The binder covered a mostly loop-built surface of a glutathione-specific gamma-glutamylcyclotransferase from Pseudomonadota. A largely nonpolar patch of aromatic and proline residues lay beside a polar stretch of acidic side chains and arginines. All structures and effects on binding described here were computed, not measured, and may be mistaken.

Target sequence: MTWIFGYGSLIWDPSFAYRDARPACLHGWRRRFWQGSPDHRGIPTAPGRVVTLVEDEAAACWGIAFNVSGSDTNRIFDALDARESGGYVRMSVDIEFADDTCIRATTYLALPDNDNFLGPASTSQIAAQIRECAGRSGHNVDYVLRLASALRDFDVFDEEVHGLEACLKALSDGQ

Starting binder: RRRLFKPNPSELPFLARVKAMSLSEQLAARERLYAEYQATGSKAEKMRILRQIMLLERVITRTRRRLAASGLSAADQ

A model of the two together, with the target as the first chain:
Amino acid sequence: MTWIFGYGSLIWDPSFAYRDARPACLHGWRRRFWQGSPDHRGIPTAPGRVVTLVEDEAAACWGIAFNVSGSDTNRIFDALDARESGGYVRMSVDIEFADDTCIRATTYLALPDNDNFLGPASTSQIAAQIRECAGRSGHNVDYVLRLASALRDFDVFDEEVHGLEACLKALSDGQ
Amino acid sequence: RRRLFKPNPSELPFLARVKAMSLSEQLAARERLYAEYQATGSKAEKMRILRQIMLLERVITRTRRRLAASGLSAADQ
């Protein structure tokens, strides 16, 4: 039984067949818009901002766990490796469902030493950057709005994501 | 099991300083560290500042928990 944990675009766009999809929680990690996207949500000279995970023993990150067929596993991971080639690596994690059931899953993590890591900035600076960036997967604003909507759909409020959504909506209203 | 992020001995004076701050001071310190991170061109210096930000985030989270348990607001700190 193979589980894949999505905490970013995989939540609304897994691009692979799955047998089940459930809300799940990864403890000890915090979602941050500190990873650059020079292709999917921006261009090399103007990279967008997408999420990665940052260690924080006091934090938890909600996402979706996808159960995939064992016969599809190699194909799915080959495609995900290609999709996440801009600084992400595979990581094995323990995730928890809402009923407290724990399972082992694979996720993708962009470590701080990768060449596309943009790192911390204020919410207003990140929002300003997101407003100006688009790539082959669409506008960087759409990434944030889709993630915010998806989290809301399974009753999750994420301070980072929903704070950025609010900031982006305020900027749009002022334009 | 992934190794949890832990402070180096050289980071202990910084930790002591930020633990002594109010929540408001900790949040202001975080904004200053964000600005420093973005202003430096050195990758080694960026990693040093990133570690400080990660340590301060833990301190902020623990301070927020302490205030919530005691019924105090961020403004009272």
């Amino acid at each position: 039984m193979t589980w894949i944990f999505g905490y970013g675009s995989l939540i609304w766009d897994p691009s692979f067949a799955y047998r089940d999809a459930r809300p799940a929680c990864l403890h000890g990690w915090r979602r941050r818009f500190w990873q650059g996207s020079p292709d999917h949500r921006g261009i090399p000279t103007a990279p967008g901002r997408v999420v990665t995970l940052v260690e924080d023993e006091a934090a938890a990150c909600w996402g979706i766990a996808f159960n995939v067929s064992g016969s599809d596993t190699n194909r799915i991971f080959d495609a995900l490796d290609a999709r996440e080639s801009g600084g992400y690596v595979r990581m094995s994690v323990d995730i928890e469902f809402a009923d407290d059931t724990c399972i082992r899953a694979t996720t993708y993590l962009a470590l701080p030493d990768n060449d596309n890591f943009l790192g911390p900035a204020s919410t207003s600076q990140i929002a300003a950057q997101i407003r100006e960036c688009a790539g082959r997967s669409g506008h960087n604003v759409d990434y944030v709005l889709r993630l915010a909507s998806a989290l809301r759909d399974f009753d999750v409020f994420d301070e980072e994501v929903h704070g950025l959504e609010a900031c982006l909506k305020a900027l749009s209203d002022g334009q | 099991r992934r190794r949890l992020f832990k402070p180096n001995p050289s980071e202990l004076p910084f930790l002591a300083r930020v633990k002594a701050m109010s929540l408001s001071e900790q949040l202001a310190a975080r904004e200053r560290l964000y600005a420093e991170y973005q202003a430096t061109g050195s990758k080694a210096e960026k990693m040093r500042i990133l570690r400080q930000i990660m340590l301060l985030e833990r301190v902020i989270t623990r301070t927020r928990r302490r205030l919530a348990a005691s019924g105090l607001s961020a403004a009272d700190q």

Helices 2 and 3 of the binder made most of the contacts, assisted by its N-terminal loop. Each round made swaps in the template, the best binder up to that point, and was compared with it.

## Round 1

Leu4→Phe + Tyr37→Arg was predicted to diminish binding sharply. In the loop, Phe4 reached target Gly28 and Glu57. On helix 2, Tyr37 had lain against target Gly119 and Pro120; arginine kept only the proline contact and hydrogen-bonded to the target's Leu118 backbone. The binder shifted, and its Gln38 and Lys43 lost their hydrogen bonds to the target backbone.

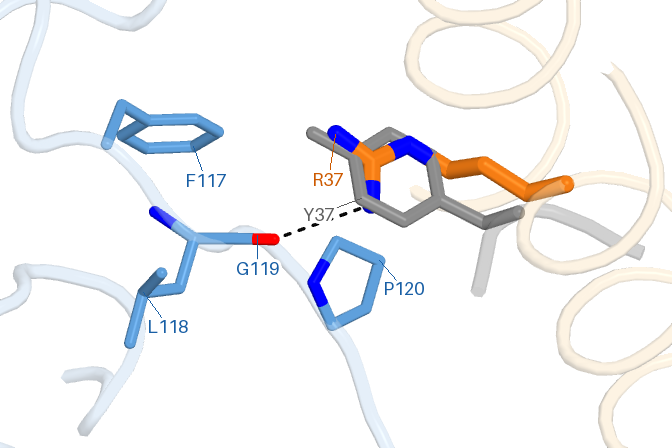
Tyr37→Arg beside target Phe117, Leu118, Gly119 and Pro120, with the old side chain gray, the new one orange and target residues blue. These views use one predicted model apiece and draw its polar contacts as dashes; the text follows the consensus of the predictions, so the two can differ.

## Round 2

Glu31→Ser + Arg58→Lys came out behind in the prediction. Position 31 on helix 2 gave up a marginal contact with target Ser122. On helix 3, Lys58 rested against target Glu57 as arginine had, and added a salt bridge to it. The contacts did not explain the decline.

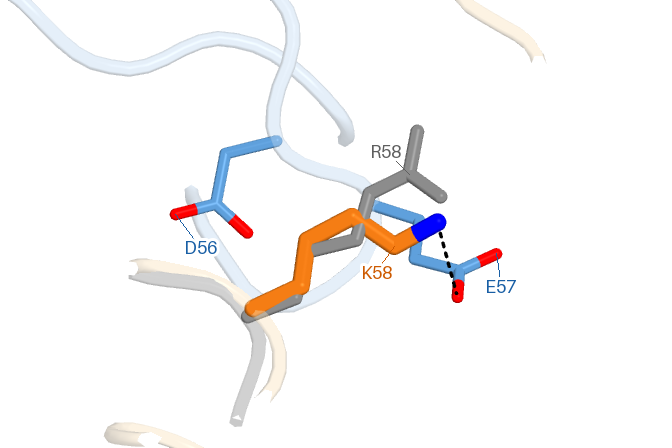
Arg58→Lys near target Asp56 and Glu57.

## Round 3

With Glu57→Lys + Arg65→Tyr, predicted binding was much weaker. Both positions lay on helix 3, where the binder's Glu57 had formed a salt bridge with target Arg32 and its Arg65 a hydrogen bond to the target's Ala58 backbone. The variant could not be placed reliably. Lysine facing an arginine was a plausible cause, although the tyrosine may have contributed.

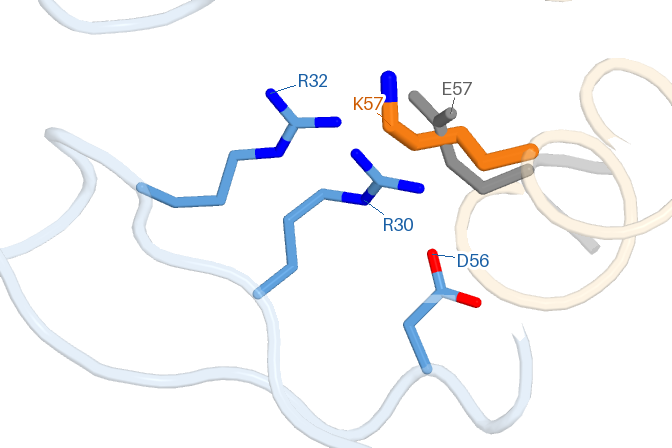
The binder's Glu57→Lys with target Arg30, Arg32 and Asp56.

## Round 4

Tyr37→Leu + Arg58→Asp came out far behind in the prediction. No dependable binding arrangement emerged. Leucine removed the ring that had covered target Gly119 and Pro120, while aspartate put a negative charge where arginine had touched target Glu57. Either could have been costly.

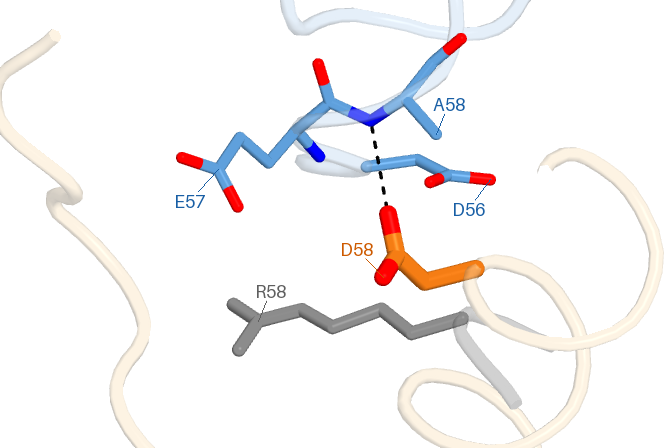
Arg58→Asp alongside target Asp56, Glu57 and Ala58.

## Round 5

Predicted binding was much weaker for Phe5→Tyr + Leu50→Gln. The loop residue Phe5 had touched target Glu55 and shared a backbone hydrogen bond with it, but tyrosine made no lasting contact. Leu50, on helix 3, had nestled among target Trp34, Pro112, Phe117 and Pro120. Glutamine lost Pro120, and its polar amide probably suited these nonpolar surroundings poorly.

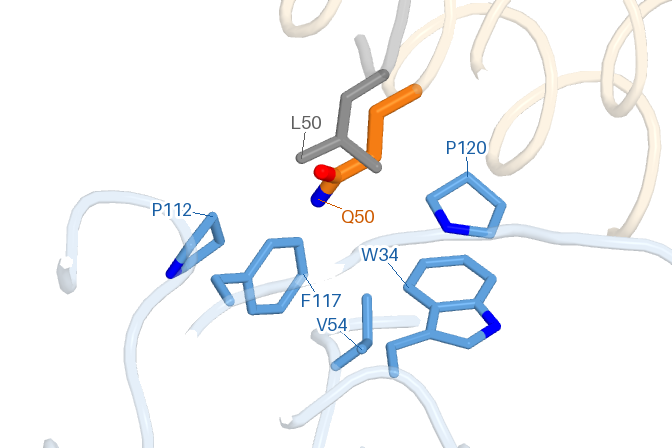
Leu50→Gln among target Trp34, Val54, Pro112, Phe117 and Pro120.

## Round 6

Phe5→Leu + Arg58→Met was predicted to boost binding. Leu5 kept the backbone hydrogen bond to target Glu55, though not the packing. Met58 lay against both Asp56 and Glu57 of the target, where arginine had met only Glu57, perhaps because a flexible, uncharged chain fitted more closely. The binder's Thr61 also gained a hydrogen bond to target Asp56, and its Arg64 a salt bridge with target Glu159. Both swaps were carried forward in the new template.

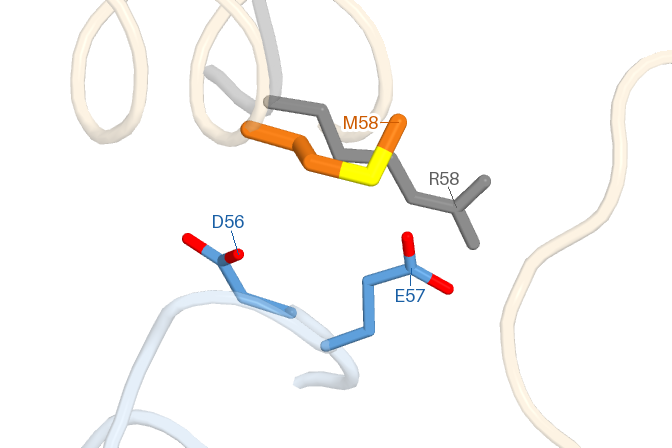
Arg58→Met next to target Asp56 and Glu57.

## Round 7

Thr61→Pro + Arg65→Asn came out behind the new template in the prediction. Thr61, on helix 3, had hydrogen-bonded to target Arg30 and Asp56. Proline, which lacks a hydroxyl and tends to disrupt helices, only grazed target Ala58. The short Asn65 lost the hydrogen bond to that alanine's backbone.

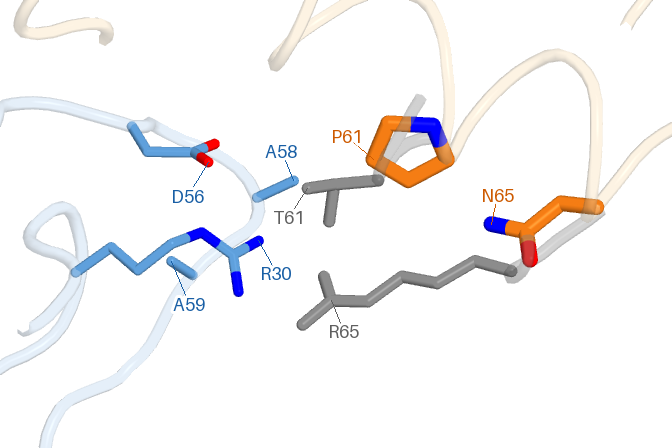
Thr61→Pro + Arg65→Asn with target Arg30, Asp56, Ala58 and Ala59.

## Round 8

Leu50→Met + Arg65→Ala was predicted to diminish binding. Met50 retained target Trp34, Phe117 and Pro120 but lost Pro112, suggesting that shape mattered here as well as hydrophobicity. Ala65 had no side-chain donor for the target's Ala58 backbone.

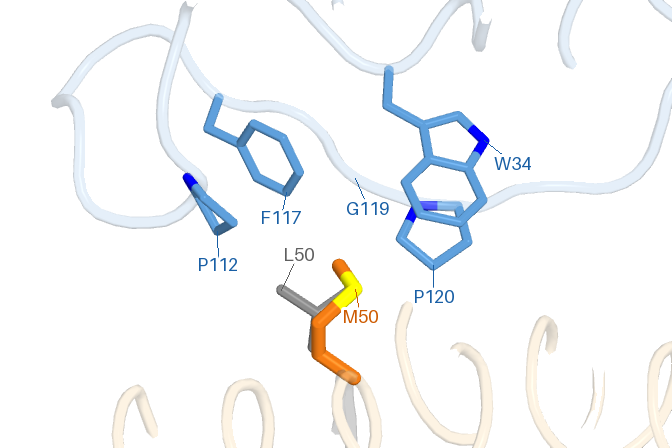
Leu50→Met among target Trp34, Pro112, Phe117, Gly119 and Pro120.

## Round 9

Ile53→Val + Thr61→Gln left predicted binding about the same. On helix 3, the smaller Val53 kept target Pro120 but no longer reached target Trp34. Gln61 still touched target Ala58 but made neither of threonine's hydrogen bonds. Why these losses were tolerated was unclear, and the template was retained.

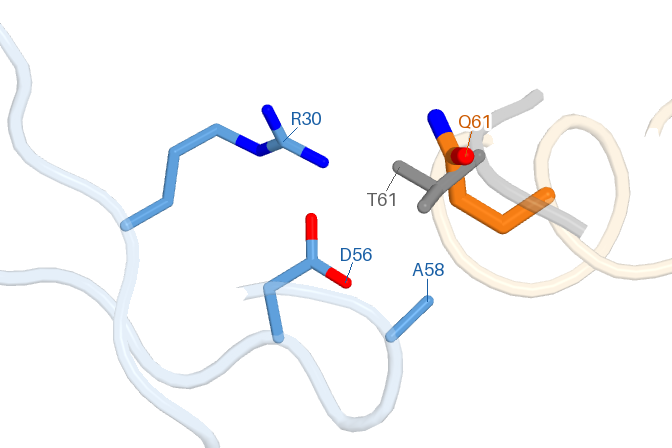
Thr61→Gln near target Arg30, Asp56 and Ala58.

## Round 10

For Tyr37→Asp + Leu50→Trp, predicted binding was weaker. Asp37 scarcely reached target Pro120. Trp50 spread along the target from Phe117 to Pro120 but abandoned Trp34 and Pro112, and the binder moved. The indole may have been too bulky for the space leucine had filled.

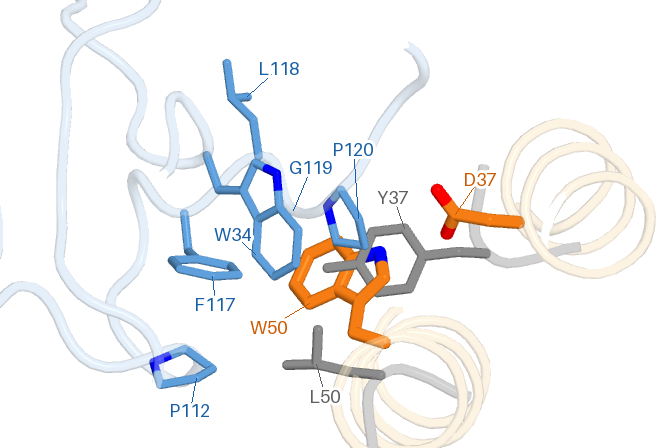
Leu50→Trp + Tyr37→Asp with target Trp34, Pro112 and Phe117 through Pro120.

## Round 11

The prediction put Arg3→Leu + Met54→Gln behind the template. Loop position 3 stayed at the fringe of the interface with either residue. Met54, on helix 3, had rested on target Val54 and Glu55, which the more polar glutamine only brushed. That looser fit may have mattered, as may the loss of the backbone hydrogen bond between binder Leu5 and target Glu55.

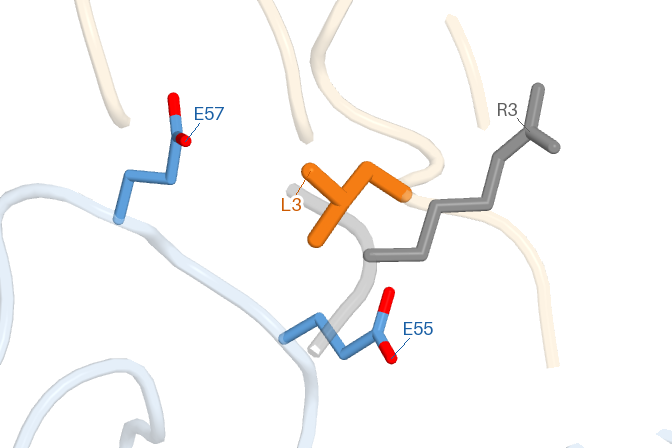
Arg3→Leu near target Glu55 and Glu57, with the old binder overlaid on the new pose.

## Round 12

Tyr37→Ile + Thr61→Gln was predicted to diminish binding greatly. Ile37 kept target Pro120 but lost Gly119, and Gln61 made no stable target contact. Because Gln61 had been tolerated in round 9, isoleucine was the likelier cause; a branched chain may cover this loop less well than a flat ring.

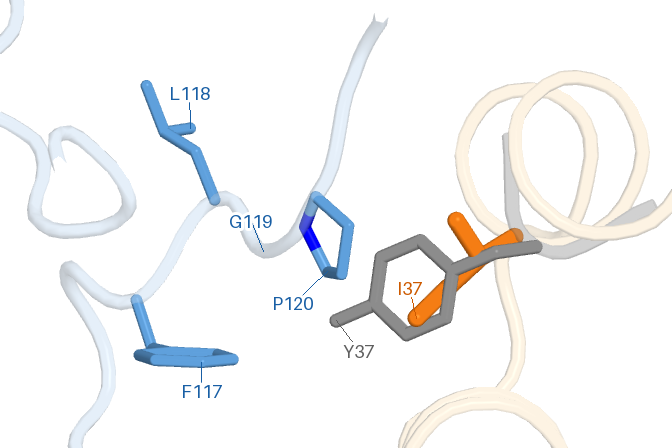
Tyr37→Ile beside target Phe117, Leu118, Gly119 and Pro120.

## Round 13

Glu31→Val + Arg65→Met came out roughly level in the prediction. Neither new residue engaged the target consistently, so the faint contact with target Ser122 and the hydrogen bond to target Ala58 both appeared dispensable. The template stayed unchanged.

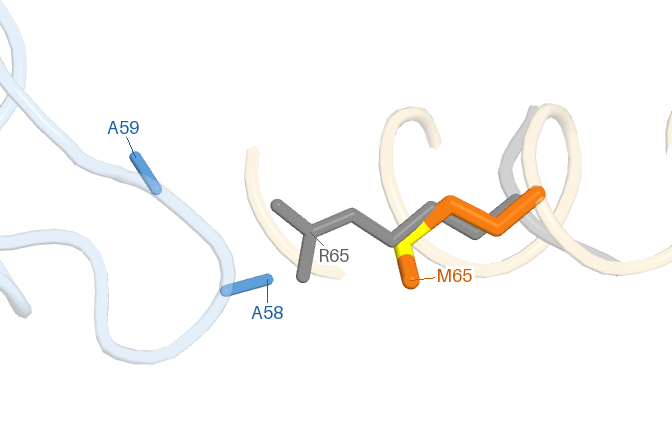
Arg65→Met near target Ala58 and Ala59.

## Round 14

Predicted binding was weaker with Met58→Arg + Thr61→Asp. Arg58 formed a salt bridge with target Glu57 but lost methionine's contact with target Asp56. Asp61 paired with target Arg30, yet also sat close to target Asp56, where repulsion probably replaced threonine's hydrogen bond. The binder's Leu5 and Arg65 lost their hydrogen bonds too.

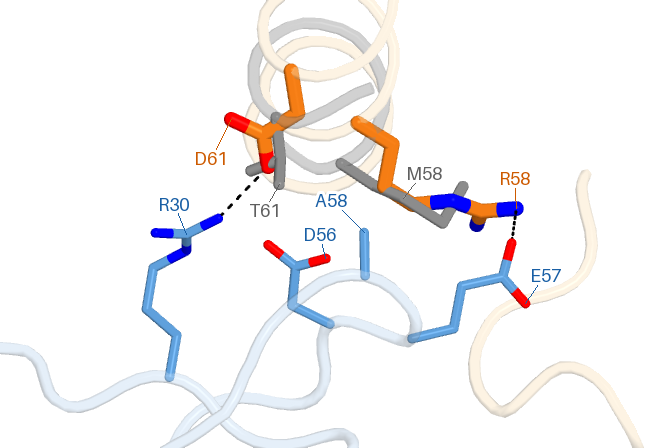
Thr61→Asp + Met58→Arg with target Arg30, Asp56, Glu57 and Ala58.

## Round 15

Tyr37→Trp + Arg65→Gln came out ahead in the prediction. Trp37 kept tyrosine's contacts with target Gly119 and Pro120 and extended them to Phe117 and Leu118. Gln65 preserved the hydrogen bond to the target's Ala58 backbone without a charge. The broader ring plausibly drove the gain, although neither swap was tested alone. Both were kept.

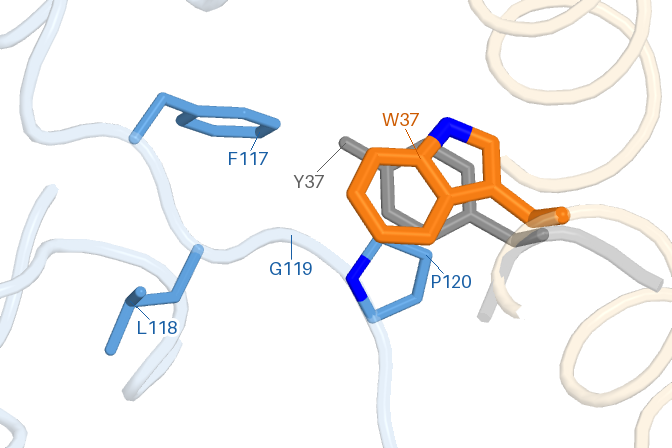
Tyr37→Trp against target Phe117, Leu118, Gly119 and Pro120.

## Design and target preferences

The best design carried Phe5→Leu + Tyr37→Trp + Arg58→Met + Arg65→Gln, and its predicted binding was stronger than that of the starting binder.

Final binder: RRRLLKPNPSELPFLARVKAMSLSEQLAARERLYAEWQATGSKAEKMRILRQIMLLEMVITRTRQRLAASGLSAADQ

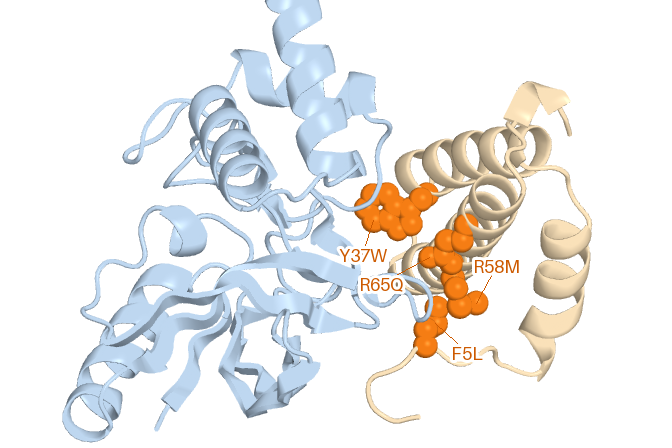
The whole final complex, with the target pale blue, the binder pale orange and side chains that differ from the start as orange spheres.

On the target's nonpolar patch, the predictions favored a broad aromatic ring at binder position 37 and leucine at 50, supported by Tyr34, Met47 and Ile53. Every design with a nonaromatic residue at 37 or a replacement for Leu50 fell behind, though each carried a second swap.

Along the polar stretch, they favored methionine at binder positions 54 and 58, glutamate at 57 facing target Arg32, and a loop backbone at position 5 bonded to target Glu55. Threonine at 61 suited the opposite charges of target Arg30 and Asp56, although glutamine was tolerated in one pairing. Position 65 accepted arginine, glutamine or methionine. The changes to avoid, on these predictions, were a positive charge at binder position 57, either charge at 58, and proline or aspartate at 61. Overall, close packing appeared to count for more than added salt bridges.